A binder for this site has to solve a problem of mixed chemistry. The surface is assembled from a helix, strands and loops, and it sets hydrophobic side chains, which favor burial, beside charged ones, which need water or a polar partner. The target is a dinitrogenase iron-molybdenum cofactor biosynthesis domain-containing protein from Bacteroidales, possibly just one domain of it, and the binder is a nanobody. All structures and binding changes described here are computed predictions, not measurements.

Target sequence: MYRIAIASSNGENVDLHFAQAASFLIYEITKDGVDFIDDRPVVLPEKEHVHNEENMDAVIELLNDCVAVFVLKIGMRSSRQLYARGLKSFEVSYPLHHIFRTLVDNLQRGKIKVL

Starting nanobody: QVQLVESGGGLVQAGDSLRLSCAASGRIDDGYSTAWFRQAPGKEREFVAAILFLYGVRYYADSVRGRFTISKDNAKNTVNLRMNSLKSEDTAIYYCAAIRGGSKSISQLAAQYDYWGQGTQVTVSS

Here is the predicted structure of the unmutated complex.
């Protein structure tokens, strides 16, 4: 089993760019389904706007138990920085339930990699 | 219409396990989210756990995370709550509820649920 982070405002669609996500939804993927773990805000006290590419160390620490992050869009530099720290990033334009179906099916077939 | 019937409540000791079951009559299909709520004497009804209609994503209140497990048994058309490591604070009437659709935020709000069972008492003695 493993954990993933998703940039979603509603828990139904991946609808946030990495740079602008004020929080990440954390899910645990197991062979028998998916558990929601936490809604983790990027802690920026008294901030009006989130600029996650300027706070990469904080974001990586926030997601340190995750193997992947799913976002609508992410810049190439940010993606490489995440990858260097062991966090794969995926740009997706489909609903969360499609992500969950794929990941659970992969685990059930003995594929331990996210995708 | 949907009718919900809870079963499996009872009197247990702290540290024991218990399994609640919510049987649906009528047409509960993949379009319904199901949740457990509980109400202790003198307290407001509170969210315990939910399983969403799409792909069975499970949500837990912080007070029960790691101790309780919600699951769906499609063959029996039931939604179950296995409660491990019970505490006296878990003493309450447990209610099963259902709504068509649902999301993370809606699934935790009792006021959003359209169908309710009559409840089953769980009493945890020390």
């Amino acid at each position: 089993m493993y954990r993933i982070a998703i940039a979603s405002s509603n828990g139904e669609n991946v609808d946030l760019h990495f740079a602008q996500a004020a929080s990440f939804l954390i899910y645990e993927i197991t062979k028998d389904g998916v558990d929601f773990i936490d809604d983790r805000p990027v802690v920026l006290p008294e901030k009006e706007h989130v600029h996650n590419e300027e706070n990469m160390d904080a974001v990586i620490e926030l997601l340190n138990d995750c193997v992947a992050v799913f976002v609508l869009k992410i810049g190439m530099r940010s993606s490489r920085q995440l990858y260097a720290r062991g966090l794969k990033s995926f740009e997706v334009s489909y609903p969360l339930h499609h992500i969950f179906r794929t990941l659970v099916d992969n685990l059930q077939r003995g594929k331990i990699k996210v995708l | 219409q949907v009718q919900l019937v809870e079963s499996g409540g009872g009197l247990v000791q702290a540290g024991d396990s218990l399994r609640l079951s919510c049987a649906a009559s009528g047409r509960i299909d993949d379009g319904y989210s199901t949740a457990w709520f509980r109400q202790a004497p003198g307290k407001e009804r509170e969210f315990v756990a939910a399983i969403l209609f799409l792909y069975g994503v499970r949500y837990y209140a912080d007070s029960v995370r790691g101790r309780f497990t919600i699951s769906k048994d499609n063959a029996k058309n039931t939604v179950n709550l296995r409660m491990n490591s019970l505490k006296s604070e878990d003493t309450a009437i447990y209610y099963c509820a259902a709504i068509r659709g649902g999301s993370k935020s809606i699934s935790q709000l009792a006021a959003q649920y359209d169908y309710w069972g009559q409840g089953t008492q769980v009493t945890v003695s020390s």

Residues are numbered sequentially along each chain, not by an antibody scheme, and every substitution is in the binder. The starting design cannot be placed on the target with confidence.

## Variant 1: S103N

Binder Ser103, in the CDR3 loop, becomes asparagine, trading a hydroxyl for a larger amide. With the starting pose unsettled, the serine has no known partner.

Predicted binding is essentially unchanged, and the starting design is kept. Asn103 only grazes target Glu12, which is apparently too little to anchor the nanobody.

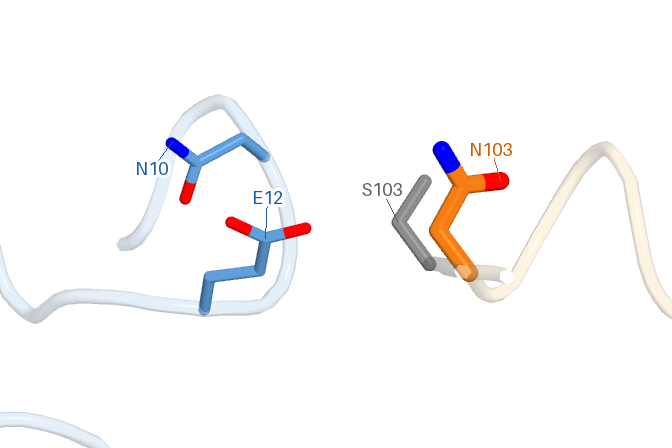
S103N near target Asn10 and Glu12, with the old side chain in gray, the new one in orange and target residues in blue. In every panel, a dashed line is a polar contact in that particular model; the text counts only contacts that most of the models share.

## Variant 2: L54I

In CDR2, binder Leu54 becomes isoleucine, an equally large hydrophobic residue that branches closer to the backbone. The leucine likewise has no reliable contacts to assign.

Predicted affinity rises, and L54I is carried forward in the best design so far. Ile54 rests against target Glu12, whose side chain offers a short nonpolar stretch below its charged tip. The earlier branch may fit this surface better, or it may steady the loop by restricting the backbone.

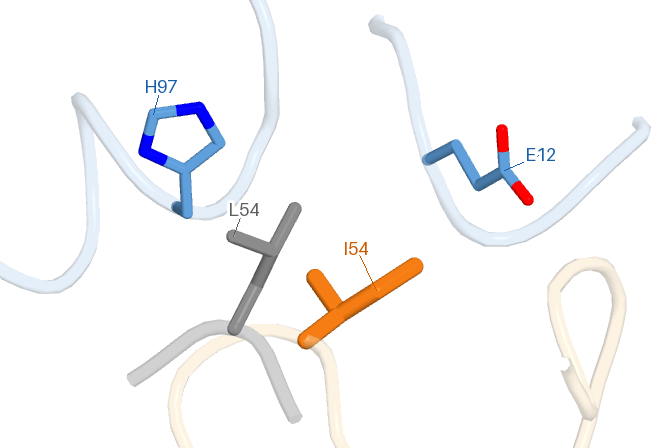
L54I with target Glu12 and His97.

## Variant 3: R58G

This substitution strips the side chain from binder Arg58 in CDR2. The arginine lies against target Gly33 and forms a salt bridge with Asp35, while its backbone hydrogen-bonds to the backbones of target Val34 and Phe36, much as neighboring strands do in a sheet.

The change is predicted to destabilize the complex severely, and no dependable pose remains. Glycine could still make the backbone bonds in principle, but it offers no charge and is a poor strand former. The loss probably combines a missing salt bridge with a floppier backbone.

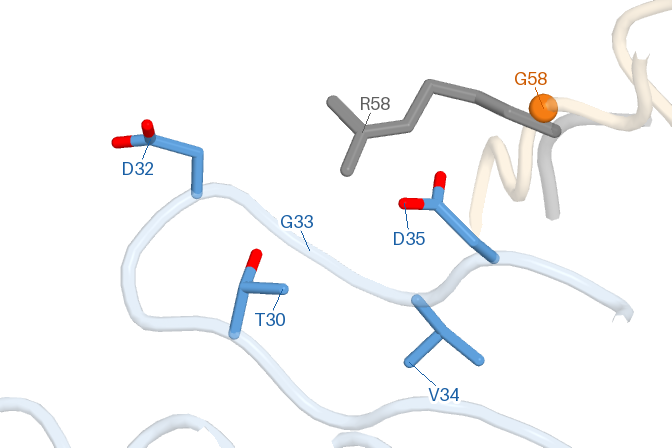
R58G, with the variant laid onto the earlier design's pose, beside target Asp32, Gly33, Val34 and Asp35.

## Variant 4: S105N

Binder Ser105 in CDR3, which has no consistent contact with the target, becomes asparagine.

Predicted affinity holds about level, so the serine stays. Asn105 finds no lasting partner either. In this pose, swapping small polar groups away from the target surface seems to matter little.

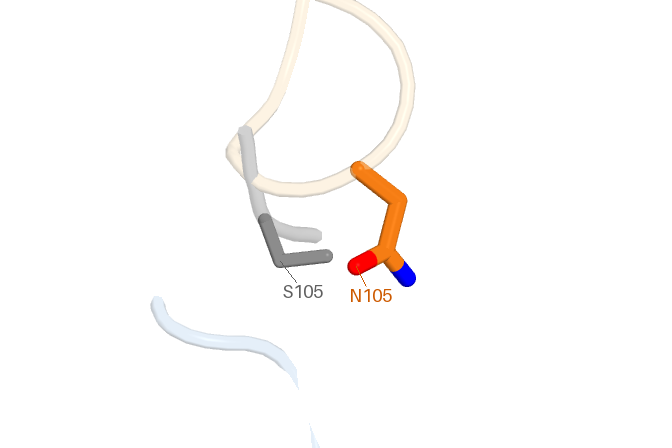
S105N, with no target residue close enough to be drawn.

## Variant 5: G56F

Phenylalanine places an aromatic ring at binder Gly56, a CDR2 residue that only brushes target Val34.

Predicted binding is weaker, and the nanobody's position becomes uncertain. The ring may crowd the interface, or the loop may need a backbone bend that glycine adopts more easily than other residues. This variant cannot distinguish the two.

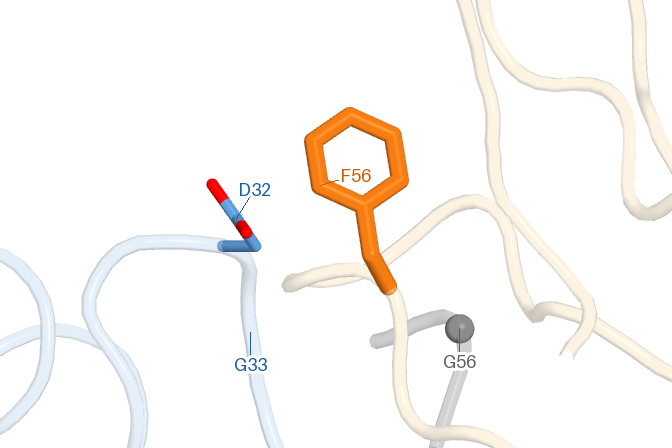
G56F near target Asp32 and Gly33.

## Variant 6: Y55A

Binder Tyr55 in CDR2 is cut back to alanine. Its side chain lies against Val34 on a target strand and against His97, Phe100, Arg101 and Val104 on the target helix.

Predicted affinity falls sharply, and the complex no longer has a well-defined arrangement. A methyl group cannot cover the surface that the tyrosine spans between strand and helix. The ring is therefore likely to be a main anchor.

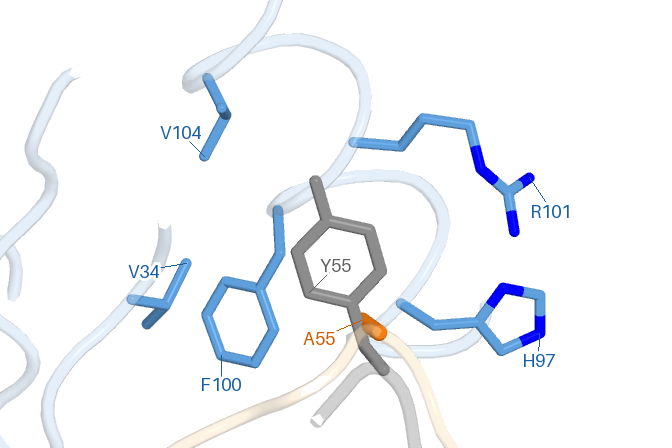
Y55A with target Val34, His97, Phe100, Arg101 and Val104.

## Variant 7: Y55I

Binder Tyr55 now becomes isoleucine, presenting a branched aliphatic group to the same patch of target Val34, His97, Phe100, Arg101 and Val104.

This is predicted to destabilize the complex, though less than alanine does, and the pose is again unreliable. Hydrophobic bulk seems to recover part of what tyrosine supplies. The rest may depend on its reach, flat face or hydroxyl, which suit a patch with aromatic and polar neighbors.

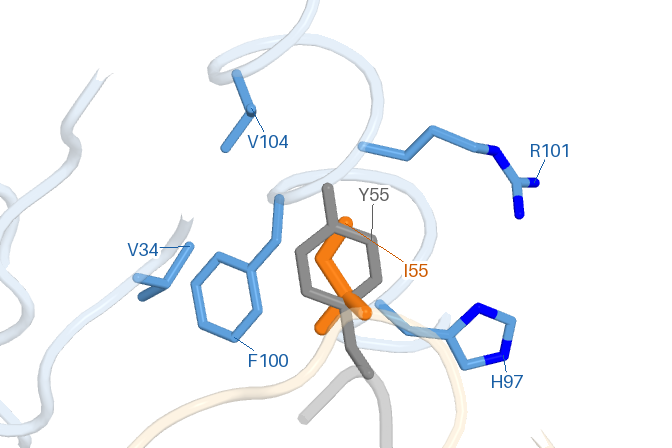
Y55I with target Val34, His97, Phe100, Arg101 and Val104.

## Variant 8: R58K

Lysine keeps the positive charge of binder Arg58, the residue that bridges to target Asp35 and runs alongside Gly33, Val34 and Phe36.

Predicted binding is much weaker, with no trustworthy placement of the nanobody. Charge alone evidently does not suffice. Arginine reaches farther, and its flat guanidinium group can engage both oxygens of a carboxylate, a geometry that lysine's amine probably fails to reproduce.

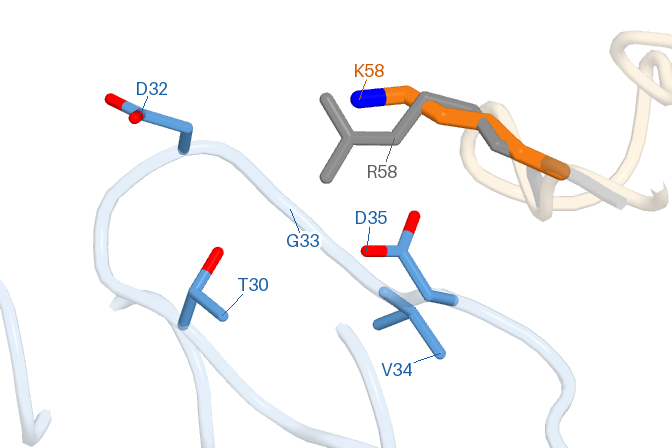
R58K beside target Asp32, Gly33, Val34 and Asp35.

## Variant 9: R58M

Methionine puts a long, uncharged side chain in place of binder Arg58, which contacts target Gly33 and pairs with Asp35.

Predicted affinity drops steeply, and the pose is unresolved. Methionine can mimic the arginine's nonpolar stem but cannot form a salt bridge. Glycine, lysine and methionine all lack the guanidinium group, making its loss the simplest shared explanation, and Arg58 stays.

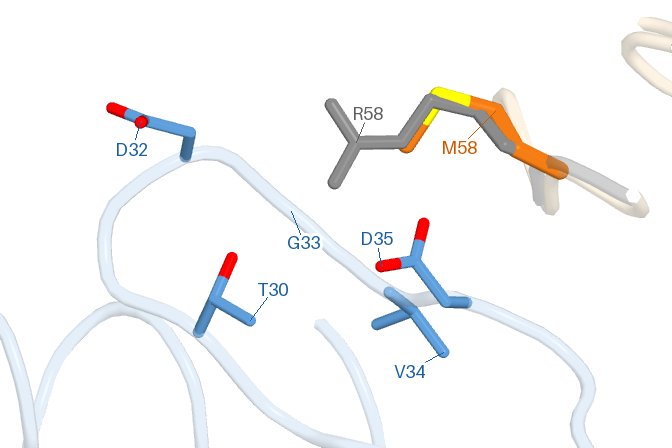
R58M, with the variant laid onto the earlier design's pose, beside target Asp32, Gly33, Val34 and Asp35.

## Variant 10: G56S

Binder Gly56, in marginal contact with target Val34, receives the small polar side chain of serine.

The substitution is predicted to destabilize the complex, and it leaves the binding mode in doubt. Since a small side chain and a large one both cost predicted affinity, bulk alone is an unlikely cause. Glycine's backbone freedom may be what lets the loop turn between binder Tyr55 and Val57.

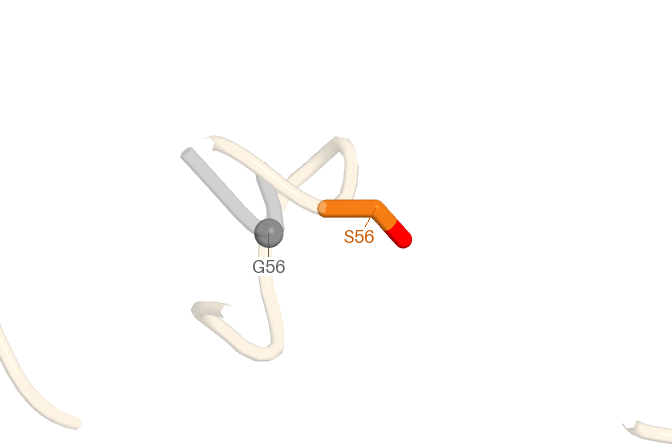
G56S, with no target residue close enough to be drawn.

## Variant 11: V57I

Isoleucine lengthens binder Val57 in CDR2 by a single carbon. The valine nestles among target Tyr27, Val34 and Phe100.

Predicted binding is far weaker, and no convincing pose emerges. Both residues are hydrophobic and branch at the same atom, so size is the likely issue. If valine already fills the available space, the extra carbon could push the adjoining backbone away from the target strand.

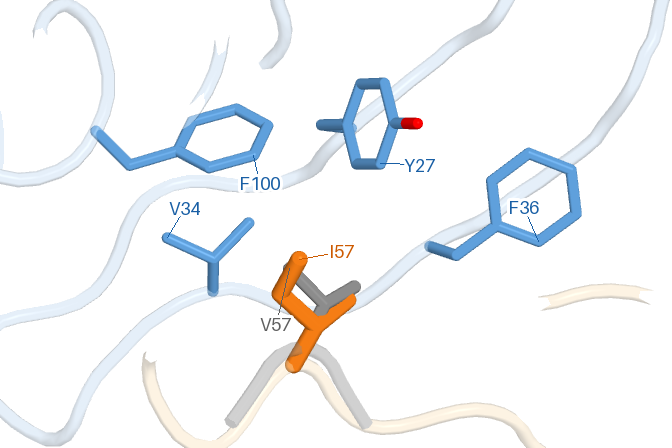
V57I among target Tyr27, Val34, Phe36 and Phe100.

## Variant 12: G102T

In CDR3, binder Gly102 becomes threonine. The glycine makes no persistent contact with the target.

Predicted affinity rises, and G102T joins L54I in the best design so far. Thr102 makes only glancing contact with target Glu12, too little to account for the gain. One possibility is that a branched residue narrows the range of shapes CDR3 can take.

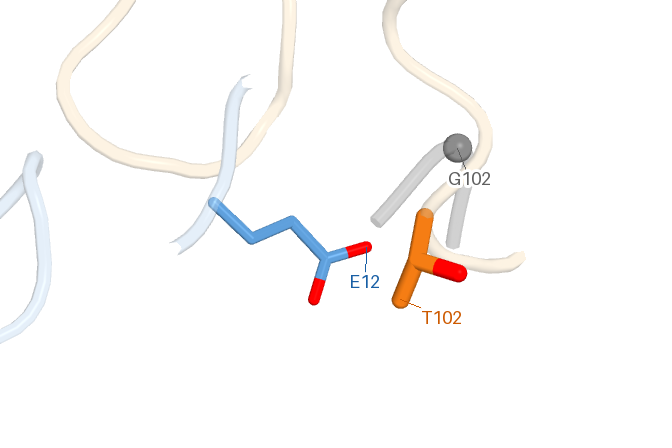
G102T near target Glu12, with the old binder laid onto the new pose.

## Variant 13: K104P

Proline replaces binder Lys104 in CDR3, exchanging a long, charged side chain for a compact ring. The lysine has no regular partner on the target.

This is predicted to stabilize the complex greatly, and K104P is carried forward with L54I and G102T. Pro104 sits against target Gly11 and Phe36. Elsewhere, binder Phe53 now meets target Glu12 and binder Ser105 hydrogen-bonds to target Asp39, while binder Arg65 loses its hydrogen bond to the backbone of target Phe36. Proline probably both supplies a nonpolar face for the phenylalanine and stiffens the loop in a shape that brings Ser105 within reach.

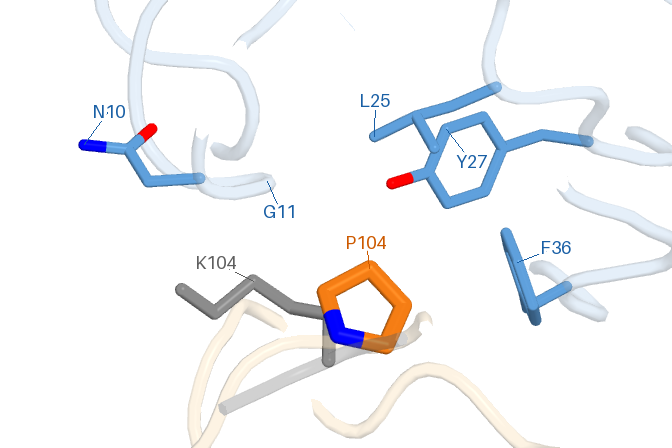
K104P near target Asn10, Gly11, Leu25, Tyr27 and Phe36, with the old binder laid onto the new pose.

## Variant 14: F53N

Binder Phe53 in CDR2, whose ring lies against target Glu12, becomes the smaller, polar asparagine.

Predicted affinity falls a long way, so the phenylalanine is retained. Asn53 makes no sustained target contact. Binder Ile54 also leaves target Glu12, and binder Tyr55 loses target Val34 and Val104. The bond from binder Arg65 to the target Phe36 backbone returns but does not compensate. These wider losses suggest that the ring helps position its CDR2 neighbors.

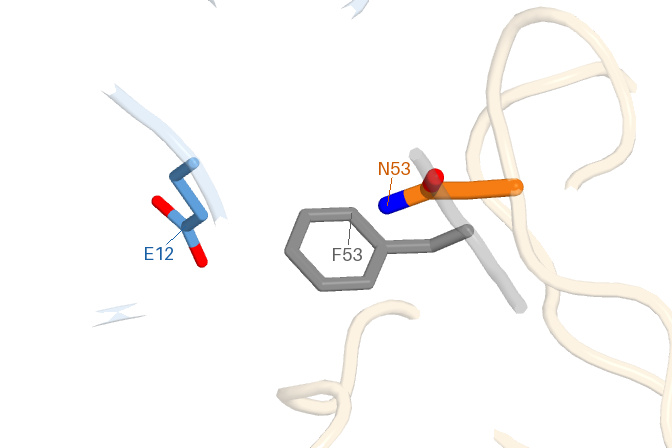
F53N near target Glu12.

## Variant 15: P104E

Glutamate, flexible and negatively charged, replaces binder Pro104, which rests on target Gly11 and Phe36.

Predicted binding is much weaker, and the proline stays. Glu104 keeps the contact with target Gly11 but not with Phe36. Binder Phe53 and Ile54 both lose target Glu12, and binder Val57 loses target Phe36. Repulsion from the site's acidic residues may contribute, but lysine also fares far worse than proline here, so rigidity and nonpolar fit better explain both results.

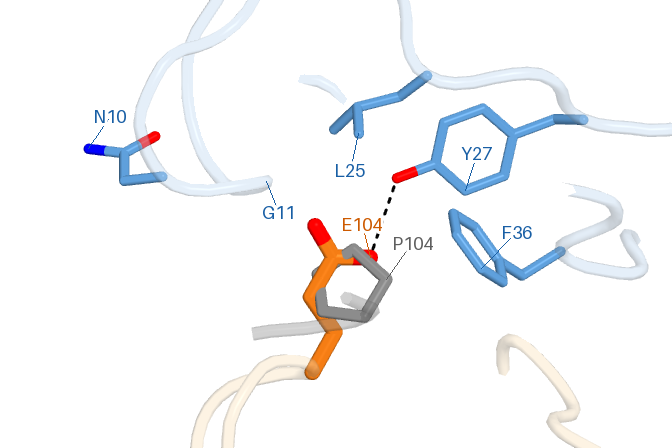
P104E near target Asn10, Gly11, Leu25, Tyr27 and Phe36.

## The final design

The best design overall is variant 13, which carries L54I, G102T and K104P. Its predicted binding is far stronger than that of the starting nanobody, and its interface is modelled with confidence.

Final nanobody: QVQLVESGGGLVQAGDSLRLSCAASGRIDDGYSTAWFRQAPGKEREFVAAILFIYGVRYYADSVRGRFTISKDNAKNTVNLRMNSLKSEDTAIYYCAAIRGTSPSISQLAAQYDYWGQGTQVTVSS

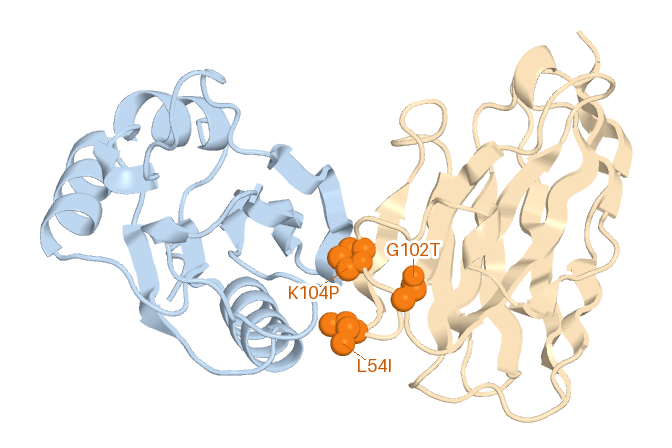
The whole final complex, with the target in pale blue, the binder in pale orange and the side chains that differ from the start as orange spheres.

## What this target wants from a binder

The predictions favor an interface carried mainly by CDR2. Binder position 55 calls for tyrosine's broad ring against target Val34 and the helix residues His97, Phe100, Arg101 and Val104. Position 57 suits a compact valine among target Tyr27, Val34, Phe36 and Phe100, with glycine before it at 56. Position 58 calls for arginine, which forms a salt bridge with target Asp35, hydrogen-bonds to the Asp32 backbone and pairs its own backbone with Val34 and Phe36. Hydrophobic binder residues flank this core, with Phe53 on target Glu12, Ile54 on Glu12 and Phe100, and the untested Tyr59 on Phe36.

In CDR3, the predictions favor less flexible residues: threonine at binder position 102 and especially proline at 104, against target Gly11 and Phe36. Binder Ser105 then hydrogen-bonds to target Asp39, although its importance in this pose is untested.

The modelled results argue against a small polar residue at binder position 53, loss of the ring at 55, a side chain at 56, extra bulk at 57 and long charged residues at 104. They also argue against replacing the arginine at 58, even with lysine.